Shaping a minibinder against a Lacticaseibacillus Nudix hydrolase

Our target is a Nudix hydrolase domain-containing protein from Lacticaseibacillus: MHIVGTARRRDTLPAGTFHLAVACILFDERGNVLVQQRSLHKLSHPGAWELGAGGSALRGEDGPAAATREVQEEMQLAVSVPRTAMFARDFYSTWIEEWFVVQSTIALADVHMQVSEVAQVKLLTLADARKLLTAAGINGQVARLDAAAALLGLS

We start from this 65-residue minibinder: MRERLFALFDRVLRQMYPGVSDEEVDALFDEAWDGPARPDLLKFADNPNDDKPREFLFSFLRMLQ

Computed backbone of the complex, before any changes:
């Protein structure tokens, strides 16, 4: 598969398989971070808390396009995610995950969750988000949170 | 090997989704084991730390979206 604009040539996958996933950490203008409790579409129970919004890139989407679309689809937030917002890549055998961070005006009342994918959202201070993720045993996302906050000058 | 990986997958997935059913765990594991994610799943046999399996599962679930 050759449809994920930023995939390296050796990462070509069989037809119908996506090469690129994205995750976008969202901060509001006061430095609070959006966290979500994801729902798997086939599971009836909400999952662990995690950072931001994300998913797989569609055919022809690069990382910024996919991140912009996922934020719109999952949160109904019209936030443009530029290439310069990318701060990390994770490499798996058959896909790449690109991480983005943006800071934008976010009012929690304006977040409209796509309930098939998102069970709950919160805006938390950096300290409270760290506590939540640590308590949930998601220490890898704490490292991502800290890196993102540092890039925005919030830590 | 497969049995050890299933045990790790099962434990970590239930920590992430406490209400998940046995059938759902089996289906998600089979999708990882029988699909393009198997090489990444195999790497976790050598890692007793749950952080790496959790990061894999978050990314894998995003890929399934």
């Amino acid at each position: 598969m050759h449809i994920v604009g930023t995939a390296r040539r050796r990462d070509t996958l069989p037809a119908g398989t996506f090469h690129l996933a994205v995750a976008c950490i969202l901060f509001d203008e006061r430095g609070n971070v959006l966290v979500q409790q994801r729902s798997l579409h086939k599971l009836s129970h909400p999952g662990a808390w995690e950072l931001g919004a994300g998913g797989s890139a569609l055919r022809g989407e690069d990382g910024p396009a996919a991140a912009t679309r996922e934020v719109q689809e999952e949160m109904q937030l019209a936030v443009s995610v530029p290439r310069t917002a990318m701060f990390a890549r994770d490499f798996y055998s058959t896909w790449i995950e690109e991480w983005f961070v943006v800071q934008s005006t976010i009012a929690l009342a304006d977040v409209h969750m796509q309930v098939s994918e998102v069970a709950q959202v919160k805006l938390l201070t950096l300290a409270d988000a760290r506590k939540l993720l640590t308590a949930a045993g998601i220490n890898g996302q704490v490292a991502r949170l800290d890196a993102a906050a540092a890039l925005l000058g919030l830590s | 090997m497969r049995e050890r990986l299933f045990a790790l997958f099962d434990r970590v997935l239930r920590q992430m989704y406490p209400g998940v059913s046995d059938e759902e765990v089996d289906a998600l594991f089979d999708e990882a084991w029988d699909g393009p994610a198997r090489p990444d799943l195999l790497k976790f046999a050598d890692n007793p730390n749950d952080d790496k399996p959790r990061e894999f599962l978050f990314s894998f679930l995003r890929m399934l979206q």

The site spans strands and loops. The binder's fourth helix lies across target W95, Y92, I138 and the acidic E50 and E97. Its third helix and the preceding loop meet target S93 to W95, while its first loop reaches target L40 to G47. Every structure and binding effect here comes from computation, and none is a laboratory observation.

Each candidate is compared with the incumbent, the best design so far. Substitutions always refer to the binder.

We begin with S59→Y and M63→W in the fourth helix. S59 hydrogen-bonds to target W95 and E97 and touches Y92, while M63 rests against target A21 and W95. The candidate is predicted to bind far worse, with no reliable placement on the target. Two large rings may overcrowd this patch, though we cannot blame either alone.

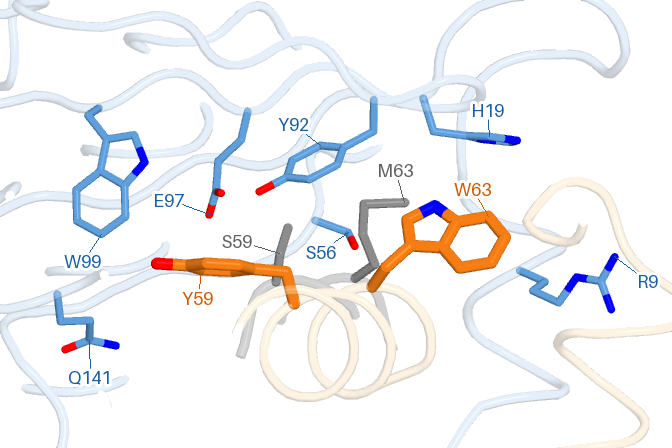
S59→Y and M63→W near target H19, Y92 and E97, with old side chains gray, new ones orange and target residues blue. Throughout, dashed lines are the polar contacts of just the one model drawn; a bond that most other predictions lack is treated as absent in the text.

Next comes P39→F in the third helix, where the proline touches target S93. This is computed to be favorable and becomes the incumbent. Phenylalanine meets the same serine, so the contacts leave the gain unexplained.

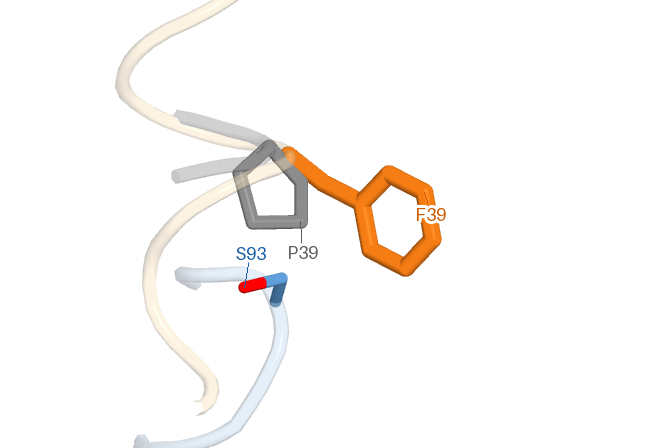
P39→F beside target S93.

R54→E reverses a charge in the fourth helix, where the arginine only grazes target G137. Predicted binding is about the same, and we keep R54. The glutamate touches target I138 and hydrogen-bonds to the G140 backbone, and binder E55 gains a salt bridge to target R144. But binder R62 loses its backbone hydrogen bond to target S56, so gains and losses may cancel.

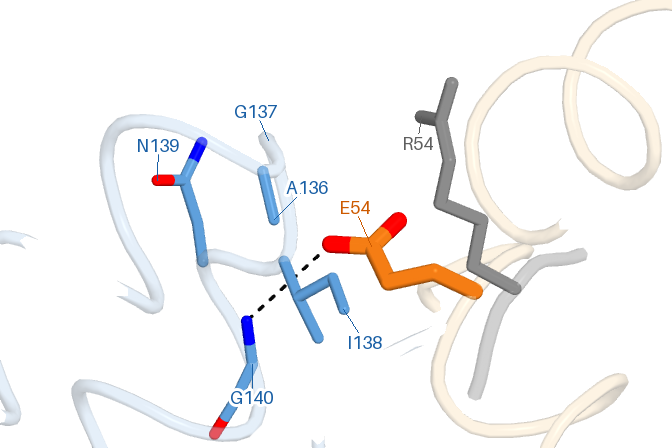
R54→E beside target A136 to G140.

Now take F58→M with Q65→I. F58, in the fourth helix, contacts target A48, E50 and I138. The terminal Q65 hydrogen-bonds to target R38, E74, E117 and the G54 backbone. The pair is expected to hurt badly, and no dependable complex emerges. Losing a ring and a polar network together could be costly, but their effects are not separated.

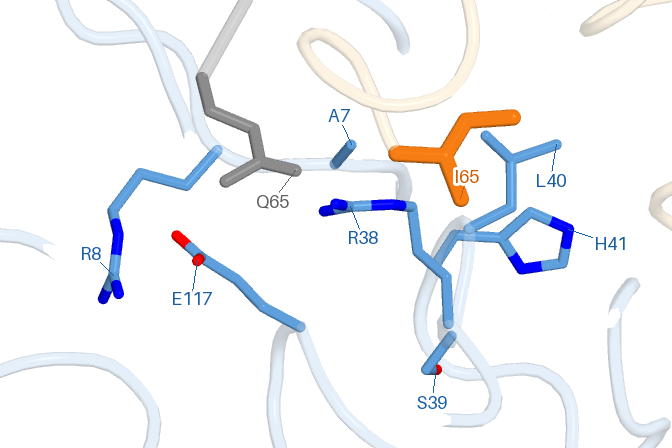
Q65→I, overlaid on the earlier pose, near target R38, L40 and E117.

The next candidate combines M16→L, F39→L and Q65→I. M16, in the first helix, makes a backbone hydrogen bond to target A48, F39 touches target S93, and Q65 has its polar network. This design is predicted to bind more tightly, and we carry all three forward. Both leucines keep the old contacts, I65 lies against target R38, L40, G55 and E117, and binder Y17 now reaches target R38. Nonpolar contact apparently can replace the glutamine's hydrogen bonds, although no single substitution earns the credit.

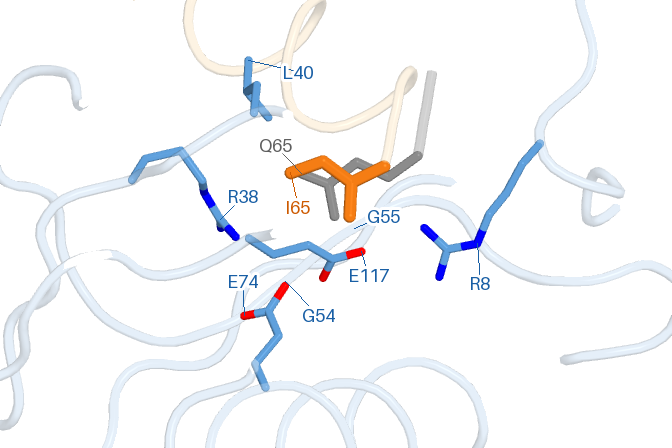
Q65→I among target R38, L40, G55 and E117.

Consider E31→R, P36→D and I65→R. E31, in the second helix, forms salt bridges with target R10 and K42. The backbone of loop residue P36 hydrogen-bonds to target S93 and T94, and I65 sits as just described. The combination is computed to be strongly unfavorable, with no trustworthy pose. Arginine at 31 would face positive charges, a plausible cause, though the other substitutions may contribute.

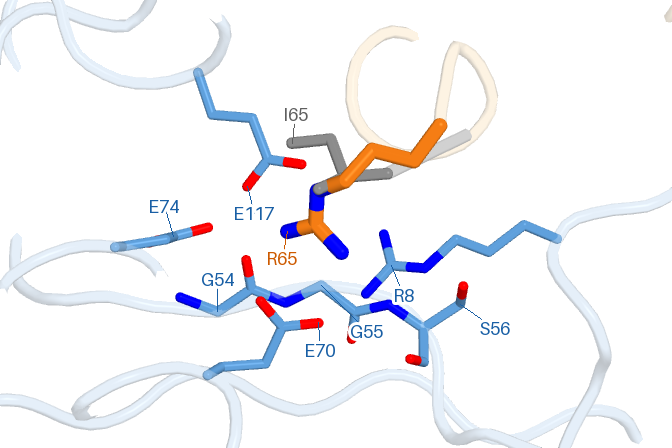
I65→R, overlaid on the earlier pose, near target R8, E74 and E117.

We turn to R54→T with F58→M. In this incumbent, R54 hydrogen-bonds to the target G137 backbone and touches I138, while F58 contacts target E50 and I138. Predicted binding is much weaker, and the placement is uncertain. Trimming both residues may leave too little support for the target's I138 loop.

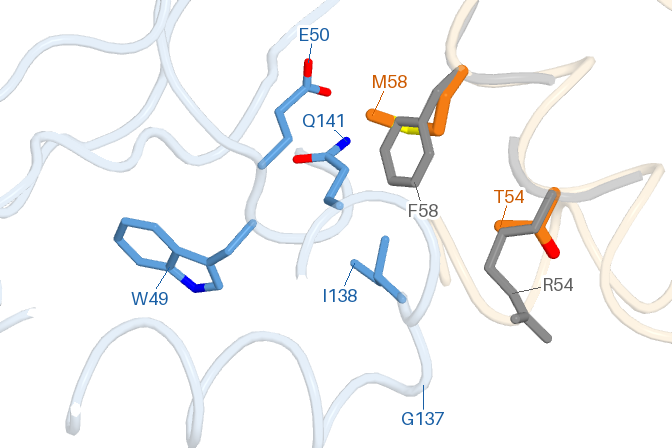
R54→T and F58→M, overlaid on the earlier pose, near target E50, G137 and I138.

What about R54→T alone, replacing that same contact with target G137 and I138? It too is predicted to bind far worse, without a reliable pose. In this background the substitution is costly by itself, perhaps because threonine cannot reach as far as arginine.

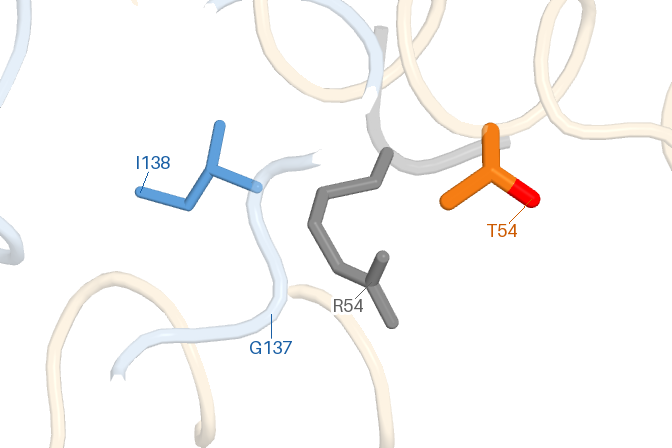
R54→T, overlaid on the earlier pose, beside target G137 and I138.

Now F58→M is paired with P53→F. F58 touches target E50 and I138, whereas P53, early in the fourth helix, has no consistent target contact. The pair is expected to help, giving us a new incumbent. Methionine keeps the contacts of F58, and F53 makes no lasting ones. Binder R62 also no longer sits close to the like-charged target R38. Replacing proline may adjust the helix to suit methionine, but that is an inference.

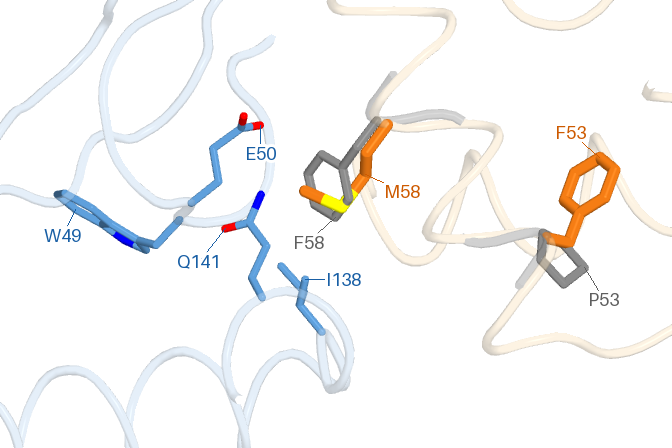
P53→F and F58→M, with target W49, E50, I138 and Q141.

Next are Y17→F, L39→I and D40→S. Loop residue Y17 lies among target R38, L40, L43, P46 and G47. L39 touches target S93, and binder D40 hydrogen-bonds to that serine's side chain and backbone. Together these are computed to be highly unfavorable, leaving no credible pose. Losing the aspartate's bonds is one possibility, and losing the tyrosine hydroxyl is another.

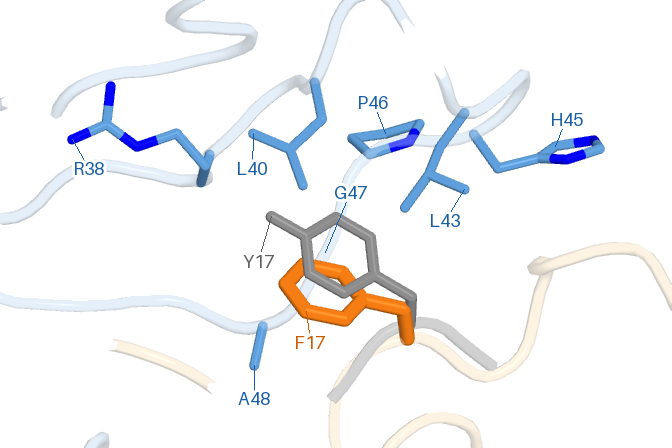
Y17→F, overlaid on the earlier pose, near target R38, L40, L43 and P46.

L39→F returns a ring to the position touching target S93. Predicted binding is essentially unchanged, so leucine stays. The phenylalanine only brushes the serine, suggesting that extra bulk adds little here.

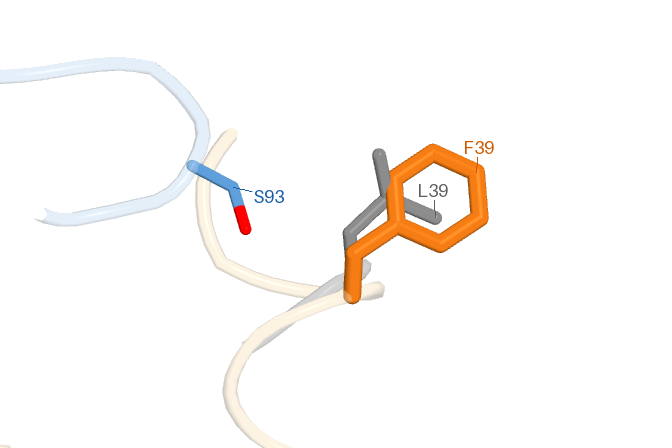
L39→F beside target S93.

A37→E alters a loop alanine that rests against target W95. It is expected to hurt severely, and the binder finds no convincing placement. A longer, charged side chain probably fits poorly against the tryptophan ring.

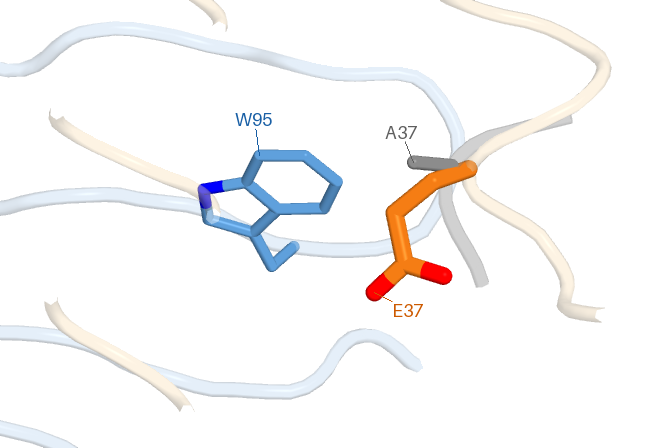
A37→E, overlaid on the earlier pose, beside target W95.

With M63→F we replace a methionine nestled among target H19, A21 and W95. The candidate is predicted to bind far more weakly. Phenylalanine keeps only A21, the binder shifts, and its distant Y17 loses target R38 and L43. Together with the earlier tryptophan candidate, this suggests that the space suits a flexible chain better than a ring.

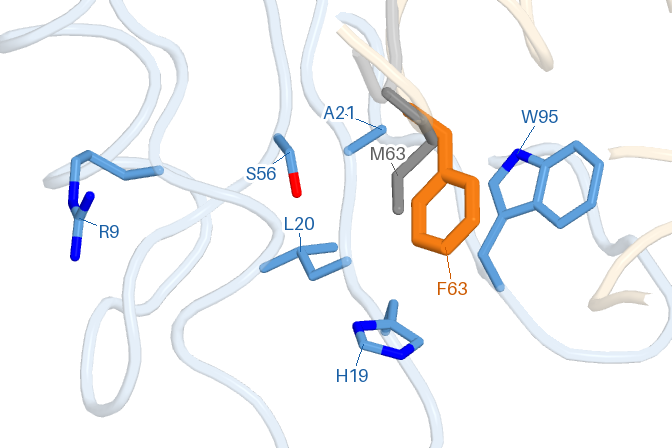
M63→F among target H19, A21 and W95.

We revisit R54→T, now with F53 and M58 present. The arginine still hydrogen-bonds to target G137 and touches I138. This time the substitution is computed to be favorable, and we keep it. Threonine hardly meets G137, but other binder residues engage: Q15 hydrogen-bonds to the target A136 backbone, L16 touches target I138, and D51 touches target N139. These contacts may compensate for the arginine. Notice that this design differs from the earlier R54→T and F58→M candidate only by P53→F, so a residue with no steady target contact changes the prediction.

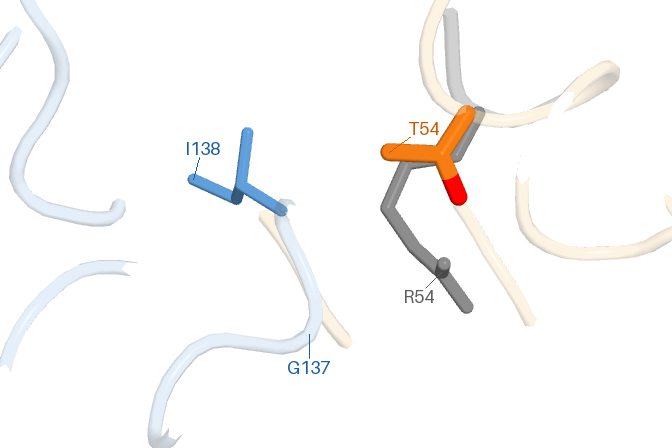
R54→T beside target G137 and I138.

Take L28→V, F56→I and F60→R together. L28, in the second helix, touches target L43. In the fourth helix, F56 contacts target Y92 and W95, and F60 also meets W95. The candidate is predicted to bind much worse, with no dependable pose. Stripping two rings from around the tryptophan is a likely cause, though nothing isolates it.

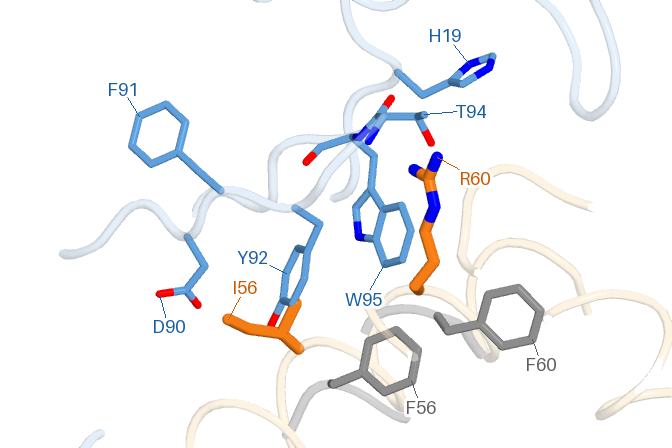
F56→I and F60→R, overlaid on the earlier pose, near target Y92 and W95.

L28→A with F56→V shrinks the residues touching target L43 and the Y92 and W95 pair, respectively. This is computed to be very unfavorable, and again the placement is unreliable. Since F60 is intact, smaller side chains at 28 and 56 suffice for the predicted loss, probably by leaving hydrophobic gaps. We cannot say which matters more.

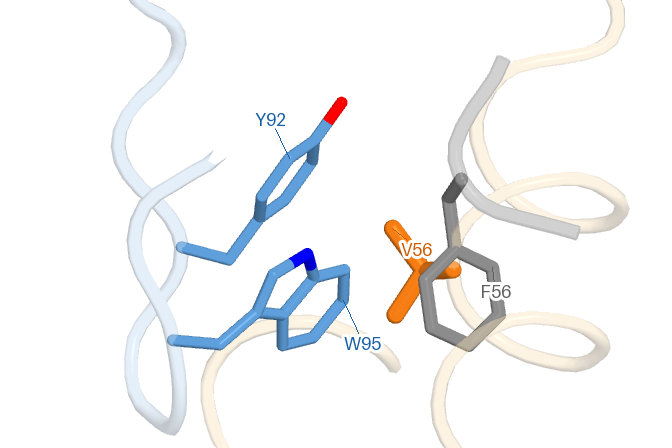
F56→V beside target Y92 and W95.

A37→V enlarges the alanine against target W95. It is predicted to bind more weakly. Valine still touches the ring, and binder K43 gains a hydrogen bond to target S93, but binder P36 loses its backbone bond to target T94. Considering glutamate as well, we can infer that this loop has little room to spare.

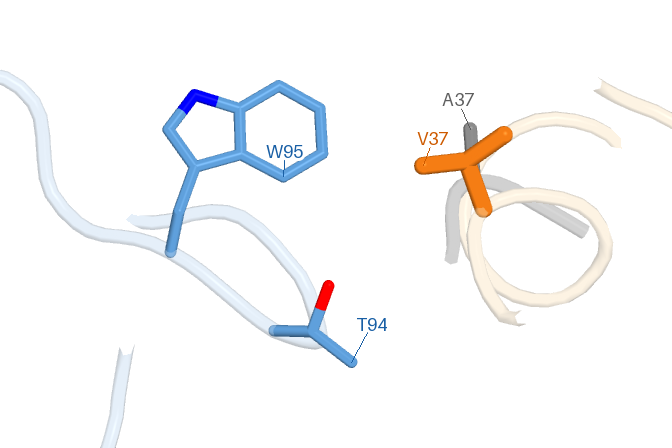
A37→V beside target T94 and W95.

E24→Q removes a charge from the second helix, where the glutamate touches target L43 and hydrogen-bonds to the side chain and backbone of S44. The substitution is expected to hurt. Glutamine bonds to the target K42 backbone instead, and binder L28 loses target L43. A carboxylate, able to accept hydrogen bonds on both oxygens, probably suits S44 better.

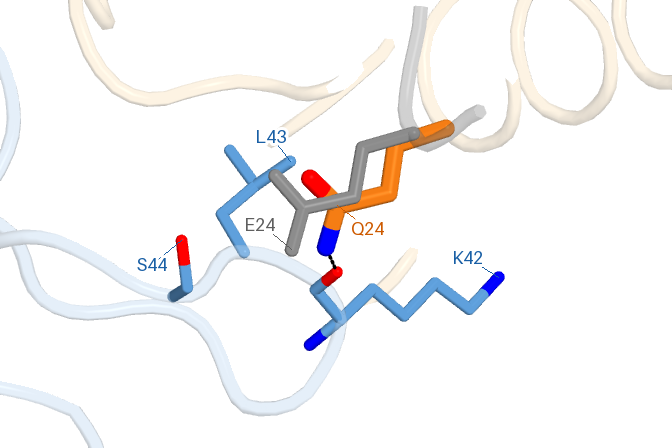
E24→Q beside target K42, L43 and S44.

L28→F puts a ring in place of the leucine touching target L43. The candidate is predicted to bind worse. Phenylalanine gives up that contact and only skims target L40, suggesting that shape matters here as well as hydrophobicity.

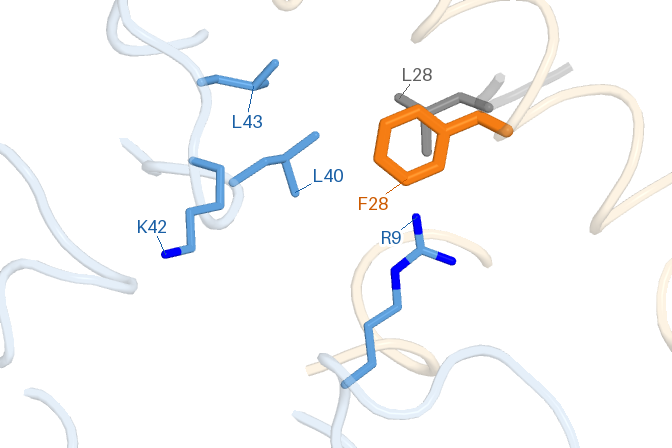
L28→F near target L40, K42 and L43.

The best design overall is therefore the incumbent that accepted R54→T. It carries M16→L, P39→L, P53→F, R54→T, F58→M and Q65→I, has a confidently modelled interface, and is predicted to bind far better than our starting point.

Its sequence is: MRERLFALFDRVLRQLYPGVSDEEVDALFDEAWDGPARLDLLKFADNPNDDKFTEFLMSFLRMLI

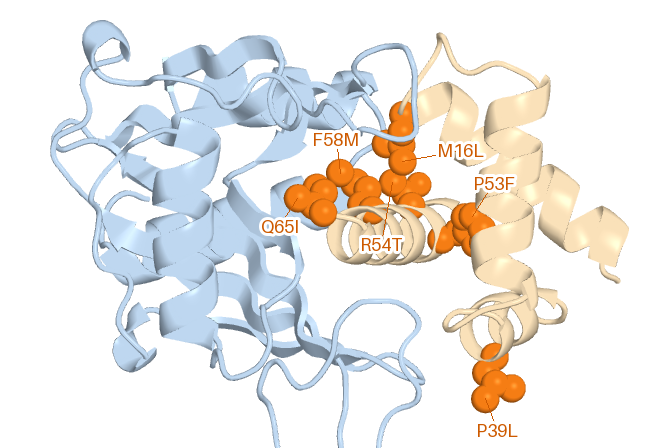
The final complex, with the target pale blue, the binder pale orange and side chains that differ from the start as orange spheres.

So what does this target want? Around its W95, the predictions favor a close nonpolar fit from the binder: a small alanine at 37, a flexible methionine at 63 and, on evidence from combined substitutions, phenylalanines at 56 and 60 beside a small, hydrogen-bonding serine at 59. Near target L43 and S44, they favor leucine at binder position 28 and glutamate at 24. Leucine and phenylalanine serve about equally at 39, and isoleucine is accommodated at 65.

The modelled interface also retains binder Y17 against the target's L40 to G47 stretch, binder D40 bonded to target S93, and binder R62 in salt bridges with target E50 and E97, though none was tested alone. Near target I138, the predictions favor binder T54 and M58 in the company of F53. They argue against bulk or charge at 37, rings at 63 or 28, neutralizing 24, shrinking 28 and 56 together, and assuming that a substitution behaves the same in every background.